Interviewer: What surface does this nanobody cover on UPF0102 protein AA931_03390, from Bacillota?

The target is: MSKGAYYEEAACQYLTARGLVLLERNYRTQGGEIDLVMRDGATLVFVEVKFRSTLTYGHPLEAVSPVKQRRLKRTALFYLAQTNCCYDAVRFDVLGITKMGQTMKFLWVKGAFE

The starting nanobody is: EVQLVESGGGLVQAGESLRLSCAASGSISSFMAIGWYRQPPGKQREGVAAIIAIGLTNYAESVKGRFAISKANAKNTVYLQMNSLRPEDTAVYYCKVIKIGDGYWGQGTQVTVSS

This is the structural model for those sequences.
Amino acid sequence: MSKGAYYEEAACQYLTARGLVLLERNYRTQGGEIDLVMRDGATLVFVEVKFRSTLTYGHPLEAVSPVKQRRLKRTALFYLAQTNCCYDAVRFDVLGITKMGQTMKFLWVKGAFE
Amino acid sequence: EVQLVESGGGLVQAGESLRLSCAASGSISSFMAIGWYRQPPGKQREGVAAIIAIGLTNYAESVKGRFAISKANAKNTVYLQMNSLRPEDTAVYYCKVIKIGDGYWGQGTQVTVSS
């Protein structure tokens, strides 16, 4: 299992334990990828998973760059176009994961950018 | 804030057609999606049809081939053409703008389809 896949699985477990429902992993288009597509009630949630080193523990997660934000938004539009479900709202979340020895610390930023 | 006003609802017989309109108080070109939801009697609100910001349309499976969504940008208006109506299409129909973080709802317009 790659490091990315390992942390994405941990993210999925963390978020589902907190009420989100997984819809799709690693959704890809020609122009971008979304790590996790999830549902929070009637809200469609697109999650960017970031691994952080212990050296950055306690800092706010680095903001998703404007270029990456535009790429994620466009990718989300393609997801919306192919889904049969209509949602009330769309949200972009960031989940930071820091591995500290045998444990992981999570920082979940709901609505990280608009 | 965007205000949305639906019109065109009413009582029709099964097999007939109805056209709903949704007038927006502002530009509709900047949203993730704009479209229609409905709430059947005693049920939760469900999506019907939407125009996605990239120009594609999305339909609920139960209405594909019968309903058509369109927009007139110059009028900031979205339309829902509903053909071959069935009693199960009976609902309050709502116009909705979908944005990142939030959305805006219209007041709703009643559509009742009798057998």
């Amino acid at each position: 299992m790659s490091k990315g896949a390992y942390y994405e699985e941990a993210a999925c477990q963390y978020l589902t334990a907190r009420g989100l429902v997984l819809l799709e992993r690693n959704y890809r288009t020609q122009g971008g990828e979304i790590d996790l597509v999830m549902r929070d009630g009637a809200t469609l949630v697109f999650v960017e998973v970031k691994f952080r080193s212990t050296l950055t523990y306690g800092h706010p997660l680095e903001a998703v760059s404007p270029v990456k934000q535009r790429r994620l938004k466009r990718t989300a539009l393609f997801y919306l176009a192919q889904t049969n479900c209509c949602y009330d709202a769309v949200r972009f979340d960031v989940l930071g994961i820091t591995k500290m020895g045998q444990t992981m610390k999570f920082l979940w930023v709901k609505g990280a950018f608009e | 804030e965007v205000q949305l006003v639906e019109s065109g609802g009413g009582l029709v017989q099964a097999g007939e057609s109805l056209r709903l309109s949704c007038a927006a108080s502002g530009s509709i070109s900047s949203f993730m999606a704009i479209g229609w939801y409905r709430q059947p009697p005693g049920k939760q609100r469900e999506g019907v049809a939407a125009i996605i910001a990239i120009g594609l349309t999305n339909y609920a499976e139960s209405v594909k081939g019968r309903f058509a969504i369109s927009k007139a940008n110059a009028k900031n208006t979205v339309y829902l053409q509903m053909n071959s109506l069935r009693p199960e299409d009976t609902a309050v129909y709502y116009c909705k703008v979908i944005k990142i973080g939030d959305g805006y709802w219209g007041q709703g317009t009643q559509v009742t389809v009798s057998s």

Designer: It covers a largely nonpolar helix face, a neighbouring strand and nearby loops. The structures and all effects on binding are computed, not measured. Numbering runs sequentially along each chain, without an antibody scheme.

Interviewer: Each trial changes the parent sequence, the best nanobody so far. What does Ile100Phe/Asp102His in CDR3 do?

Designer: It is predicted to impair binding. Ile100 rests against target Lys73, Phe92 and Glu114, while phenylalanine trades Glu114 for Val90. Binder position 102 stays peripheral. The ring may fit less well, but neither swap is tested alone.

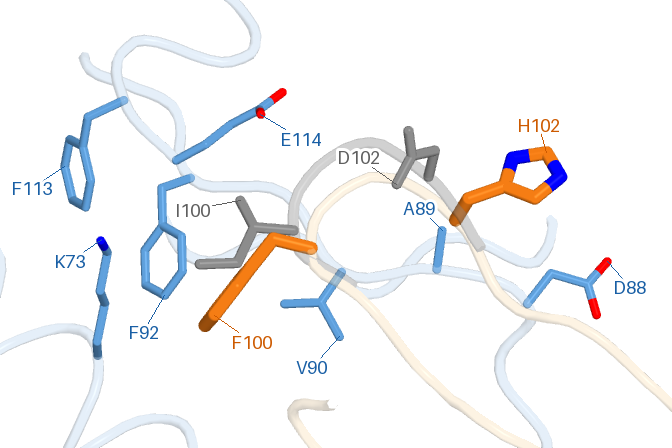
Ile100Phe/Asp102His near target Lys73, Phe92 and Glu114, with old side chains gray, new ones orange and target residues blue. These views use one predicted model apiece and draw its polar contacts as dashes; the discussion ignores those that don't recur across predictions.

Interviewer: And Ile54Lys/Ile98Arg/Lys99Thr?

Designer: That comes out far behind in the prediction, with no reliable placement. Ile54 in CDR2 covers target Leu77 and Phe78, and Ile98 covers target Ala89 and Val90, which binder Lys99 only grazes. Charges probably suit these greasy patches poorly.

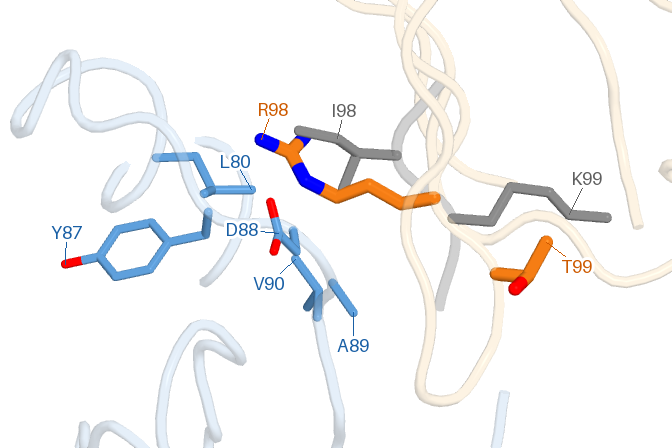
Ile98Arg/Lys99Thr beside target Ala89 and Val90.

Interviewer: How about Ile54Trp/Lys96Arg?

Designer: It is expected to be a much weaker binder, and its pose is uncertain. Lys96 hydrogen-bonds to the backbone of target Asp88. Arginine keeps the charge but changes the geometry, while tryptophan may crowd the helix.

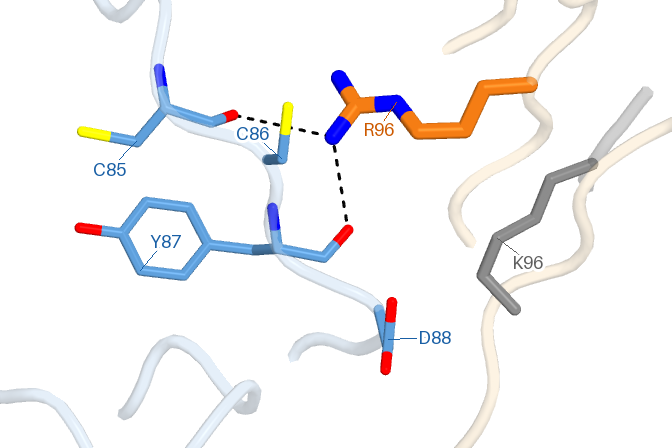
Lys96Arg beside target Tyr87 and Asp88.

Interviewer: What about Lys96Arg/Ile100Lys?

Designer: The modelled interaction gets much weaker, leaving no trustworthy contacts. Besides altering binder position 96 again, this puts a charge where isoleucine meets target Phe92, which may be costly.

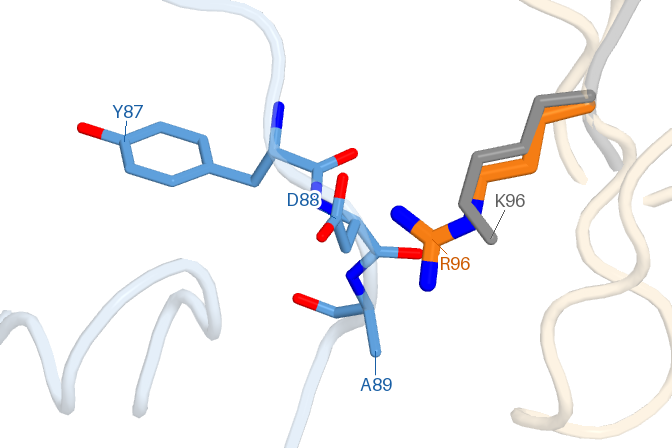
Lys96Arg near target Tyr87 and Asp88, with the variant laid onto the parent's pose.

Interviewer: And Ile100Leu/Gly101Phe?

Designer: It underperforms badly in silico, without a settled pose. The backbone of Gly101 hydrogen-bonds to that of target Val90. An added ring, or different branching next door, could disturb that pairing.

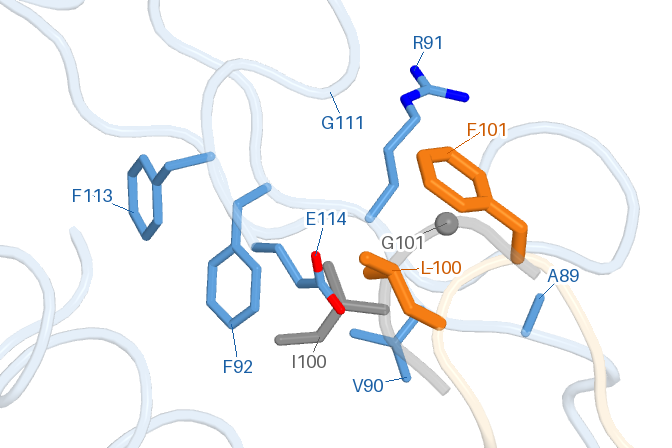
Ile100Leu/Gly101Phe near target Val90, Arg91 and Phe92.

Interviewer: What happens with Ile52Val/Asn58Ser in CDR2?

Designer: This is predicted to improve binding and becomes the parent sequence. The smaller valine keeps target Leu80 and Ala81 but releases Leu77. Serine hydrogen-bonds to target Asn84, where asparagine reaches the Thr83 backbone. Binder Tyr37, Ala50 and Ile98 all gain contact with target Cys85, suggesting that the loop settles closer.

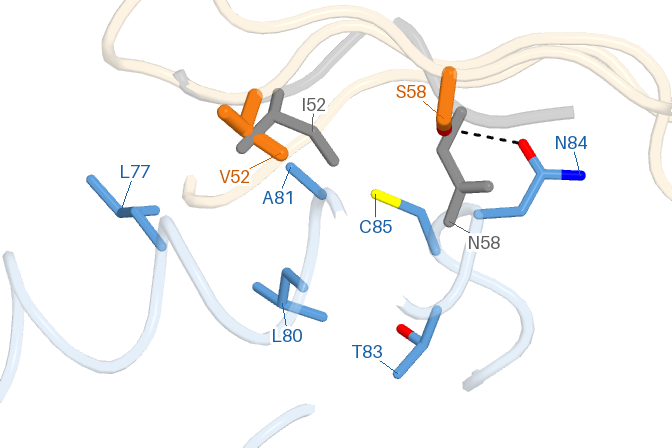
Ile52Val/Asn58Ser near target Leu80, Ala81 and Asn84.

Interviewer: And Ser58Asn/Lys99Gly/Asp102Arg?

Designer: It comes out ahead in the prediction, and all three swaps carry forward. Asn58 regains the target Thr83 backbone while touching Asn84. Binder position 99, by now paired with the target Val90 backbone, keeps that bond as glycine. Position 102 still only brushes target Asp88 and Ala89. The contacts explain little, though removing a negative charge near that aspartate may help.

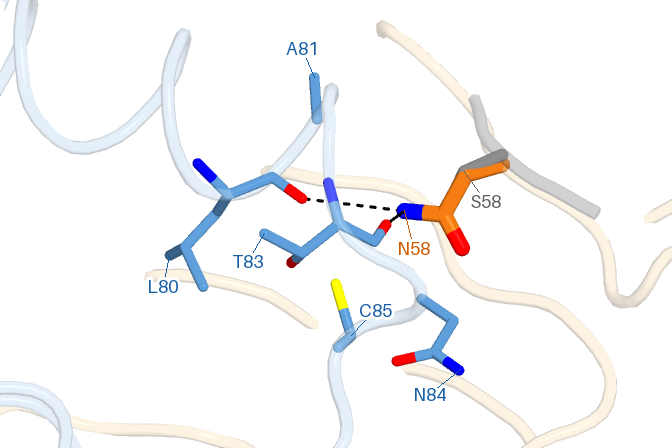
Ser58Asn beside target Thr83 and Asn84.

Interviewer: How does Thr57Val/Ile100Thr/Gly103Ser fare?

Designer: The modelled interaction gets weaker. Binder position 57 makes no lasting contact either way, and Ser103 gains a hydrogen bond to the target Asp88 backbone. Thr100, however, loses target Lys73 and Val90, and that lost packing plausibly outweighs the new bond.

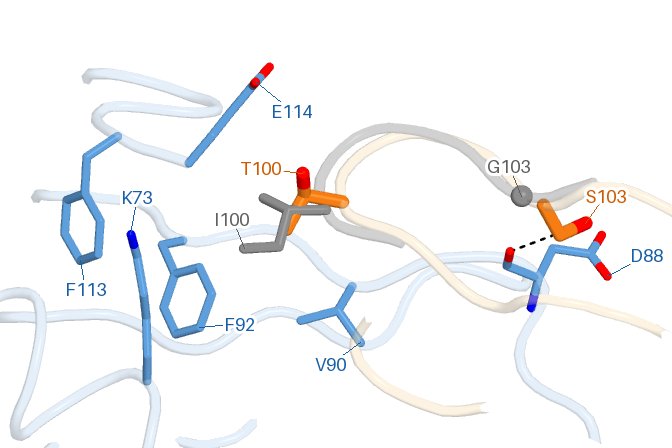
Ile100Thr/Gly103Ser near target Lys73, Asp88 and Val90.

Interviewer: And Asn58Ile/Gly101Asp?

Designer: Predicted binding is about unchanged, so the parent sequence stays. Ile58 touches target Ala81 instead of Thr83 and Asn84, and binder Tyr37 and Ala50 release target Cys85. Asp101 keeps the backbone bond to target Val90 but sits near the like-charged Glu114. These apparent costs don't explain the level result.

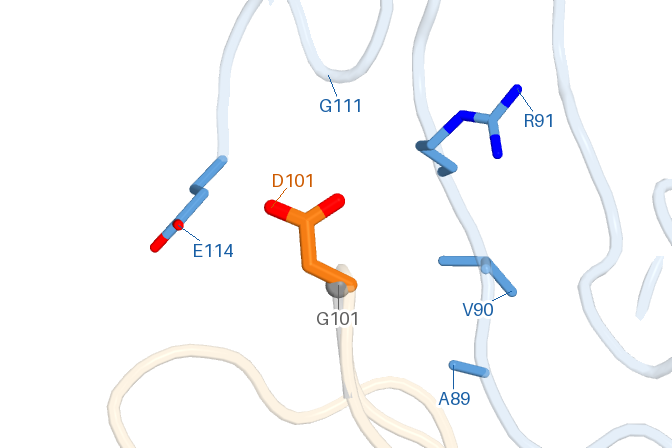
Gly101Asp near target Val90 and Glu114.

Interviewer: What does Ile100Thr/Arg102Asp give?

Designer: It is predicted to impair binding greatly. Threonine again loses target Lys73 and Val90, and Asp102 has no steady partner. Binder Lys96 loses the parent's salt bridge to target Asp88, and contacts with target Cys85 fall away. The drop exceeds that of the other Thr100 trial, hinting that charge at 102 matters.

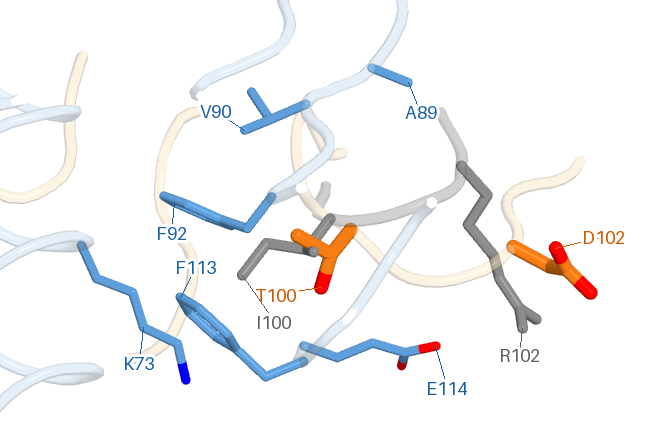
Ile100Thr/Arg102Asp near target Val90, Phe92 and Glu114.

Interviewer: And Val52Phe/Ile54Tyr/Gly101Tyr?

Designer: That falls far behind in the prediction. Phe52 adds target Leu77, and Tyr101 adds target Arg91, Gly111 and Glu114, but Tyr54 leaves target Leu77 and Phe78 for Arg74. Extra contacts may not make up for losing that hold on the helix.

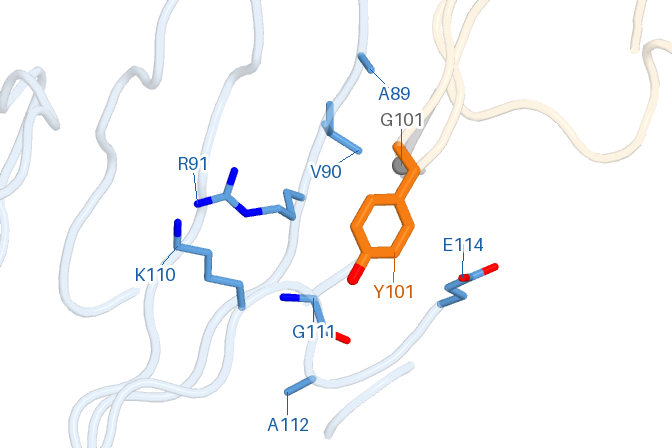
Gly101Tyr near target Arg91, Gly111 and Glu114.

Interviewer: What about Ile100Gln/Gly103Asn?

Designer: A much weaker binder is expected. Asn103 bonds to the target Asp88 backbone, but Gln100 loses target Lys73 and brings a polar side chain against Val90 and Phe92, probably a poor substitute for hydrocarbon.

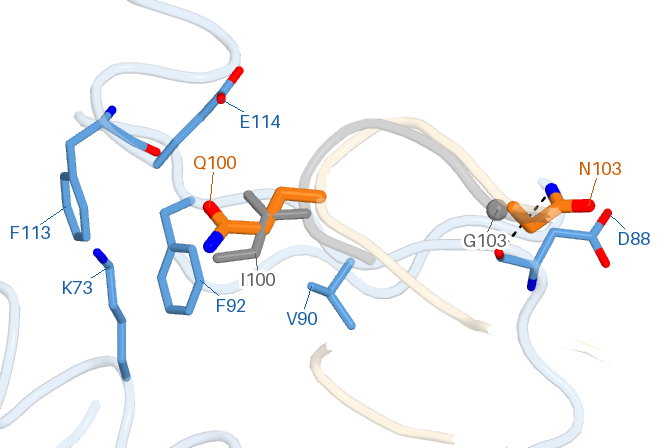
Ile100Gln/Gly103Asn near target Asp88, Val90 and Phe92.

Interviewer: And Asn58Val/Ile98Arg?

Designer: It strongly underperforms in silico and cannot be placed with confidence. Ile98 nestles among target Cys85, Tyr87, Asp88 and Ala89, where arginine may be too long. Valine cannot make Asn58's hydrogen bond, but the Ile58 variant tolerates that loss, so arginine is the likelier cause.

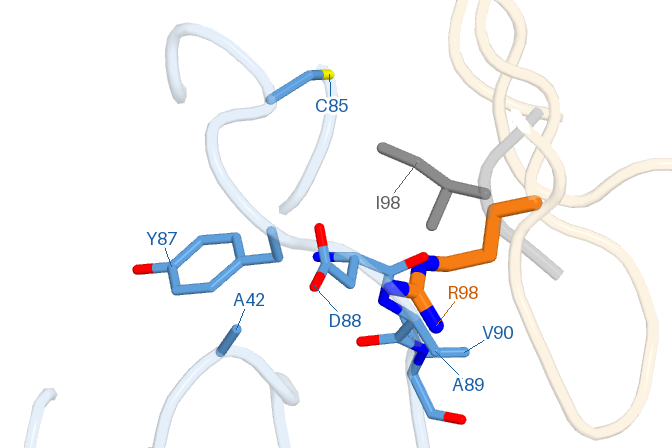
Ile98Arg near target Cys85, Tyr87 and Ala89, with the variant laid onto the parent's pose.

Interviewer: How about Val52Trp/Val97Asn?

Designer: The modelled interaction gets far weaker, with no dependable arrangement. Tryptophan may overfill valine's place against target Leu80 and Ala81. Binder Val97 hardly meets the target, so any effect there may be indirect.

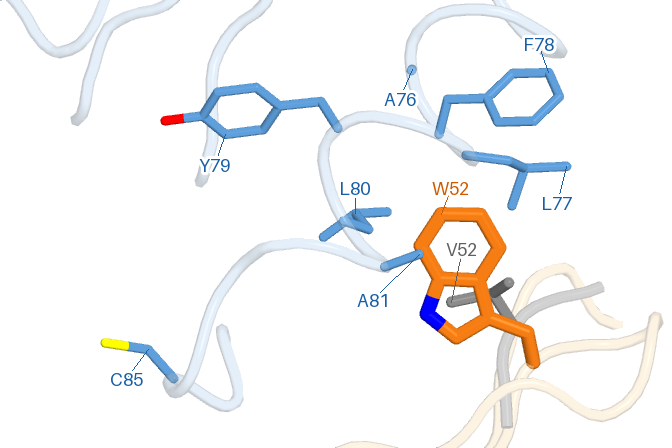
Val52Trp near target Leu77, Leu80 and Ala81.

Interviewer: And Gly101Lys/Gly103Tyr?

Designer: It outperforms the parent sequence in silico and replaces it. Lys101 retains the backbone bond to target Val90, adding a hydrogen bond to the Gly111 backbone and a salt bridge with Glu114. Tyr103 lies against target Asp88, which glycine only skims. Binder Arg102 now also pairs with target Glu114, and binder Lys96 bonds to the target Tyr87 backbone. Charge matching probably helps, though the swaps aren't separated.

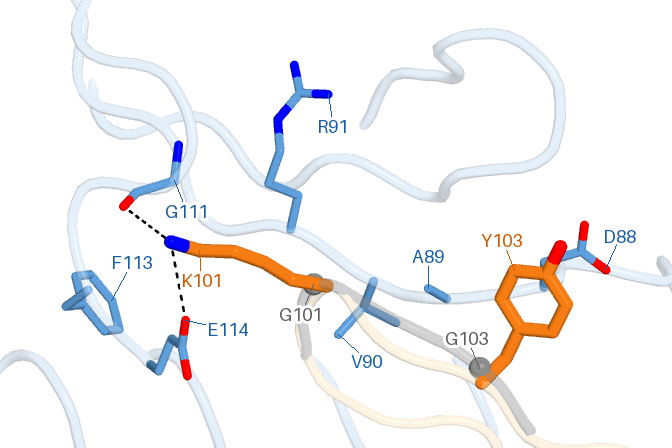
Gly101Lys/Gly103Tyr near target Asp88, Gly111 and Glu114.

Interviewer: What does Met32Glu/Val97Lys/Tyr103Arg do?

Designer: It is predicted to impair binding severely, and the pose is unresolved. Met32 in CDR1 sits against target Leu77, Leu80 and Val90, where burying a carboxylate is likely expensive. The other swaps, both near target Asp88, may contribute.

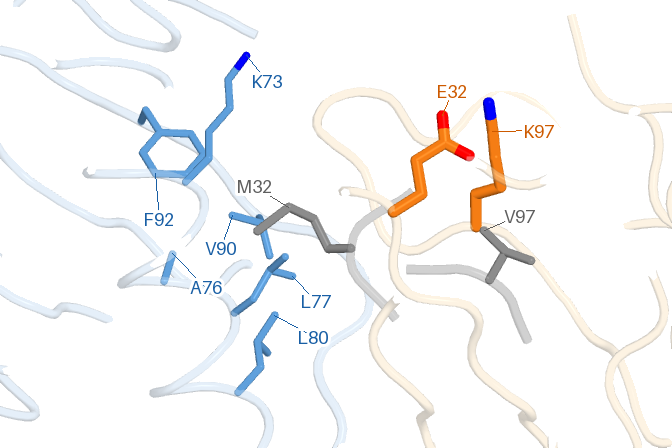
Met32Glu/Val97Lys with target Leu77, Leu80 and Val90.

Interviewer: And Gly99Leu/Tyr103Leu?

Designer: In the prediction, it comes out far behind. Leu103 still touches target Asp88, but Leu99 loses the backbone bond to target Val90, and binder Lys96 and Ile100 each lose some packing. Lysine at 99 can make that bond, so leucine's branched shape may matter more than simply having a side chain.

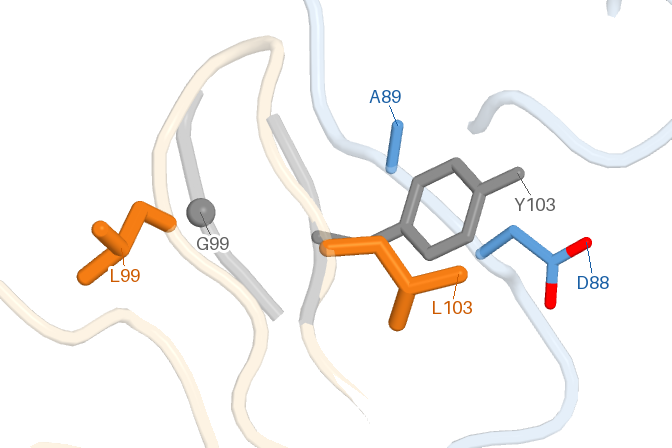
Gly99Leu/Tyr103Leu beside target Asp88 and Ala89.

Interviewer: What about Val52Tyr/Ile100Asn?

Designer: It is expected to be a far weaker binder, with no clear docking position. Tyrosine may crowd target Leu80 and Ala81, while asparagine offers little nonpolar surface to target Val90 and Phe92.

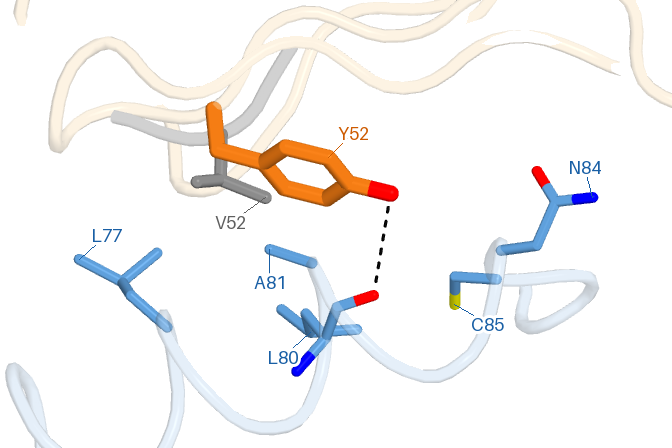
Val52Tyr near target Leu80 and Ala81.

Interviewer: And Ile54Val/Lys96Arg/Ile100Leu?

Designer: It underperforms by a wide margin in silico, and its contacts cannot be assigned reliably. The swaps are conservative, but they reshape side chains facing target Phe78, Asp88 and Phe92, respectively. Preserving chemical class apparently isn't enough.

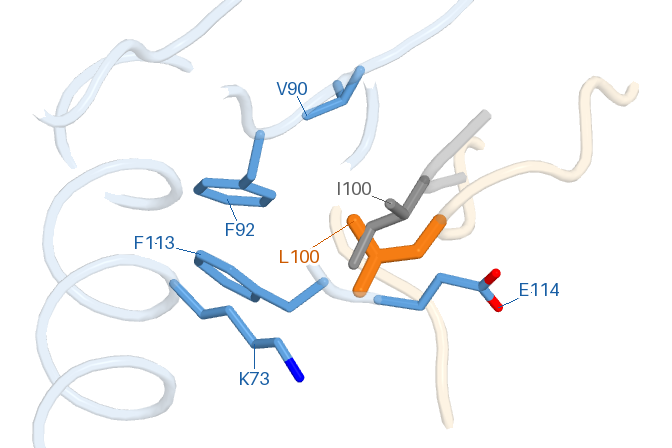
Ile100Leu near target Lys73, Val90 and Phe92.

Interviewer: Which design is best overall?

Designer: The one carrying Ile52Val/Lys99Gly/Gly101Lys/Asp102Arg/Gly103Tyr. It is expected to be a much stronger binder than the start, and its interface is confidently modelled.

Its sequence is: EVQLVESGGGLVQAGESLRLSCAASGSISSFMAIGWYRQPPGKQREGVAAIVAIGLTNYAESVKGRFAISKANAKNTVYLQMNSLRPEDTAVYYCKVIGIKRYYWGQGTQVTVSS

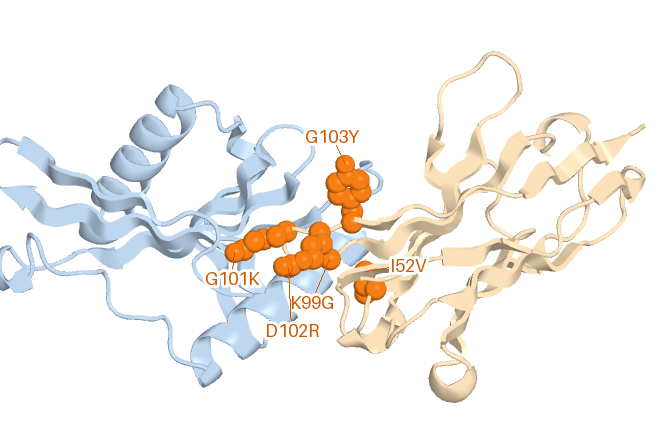
The final complex, with the target pale blue, the binder pale orange and side chains that differ from the start as orange spheres.

Interviewer: What does this target want from a binder?

Designer: The predictions favor moderately sized nonpolar side chains over the target's Leu77, Phe78, Leu80 and Ala81, supplied by binder Met32, Val52, Ala53, Ile54 and Leu56. Along the strand, they favor binder Ile98 against target Ala89, binder Ile100 against target Val90 and Phe92, and backbone bonds from binder Gly99 and Lys101 to target Val90.

Around that core, they favor positive charges facing the target's acids: binder Lys96 at target Asp88, with binder Tyr103 alongside, and binder Lys101 and Arg102 at target Glu114. Binder position 58 appears more forgiving.

They disfavor binders with aromatics at 52 or 54, charges at 32, 54 or 98, arginine at 96, leucine at 99, or any of the replacements tried for Ile100. Because every trial combines swaps, these preferences are inferred from patterns, with the recurring ones at 52, 96 and 100 among the best supported.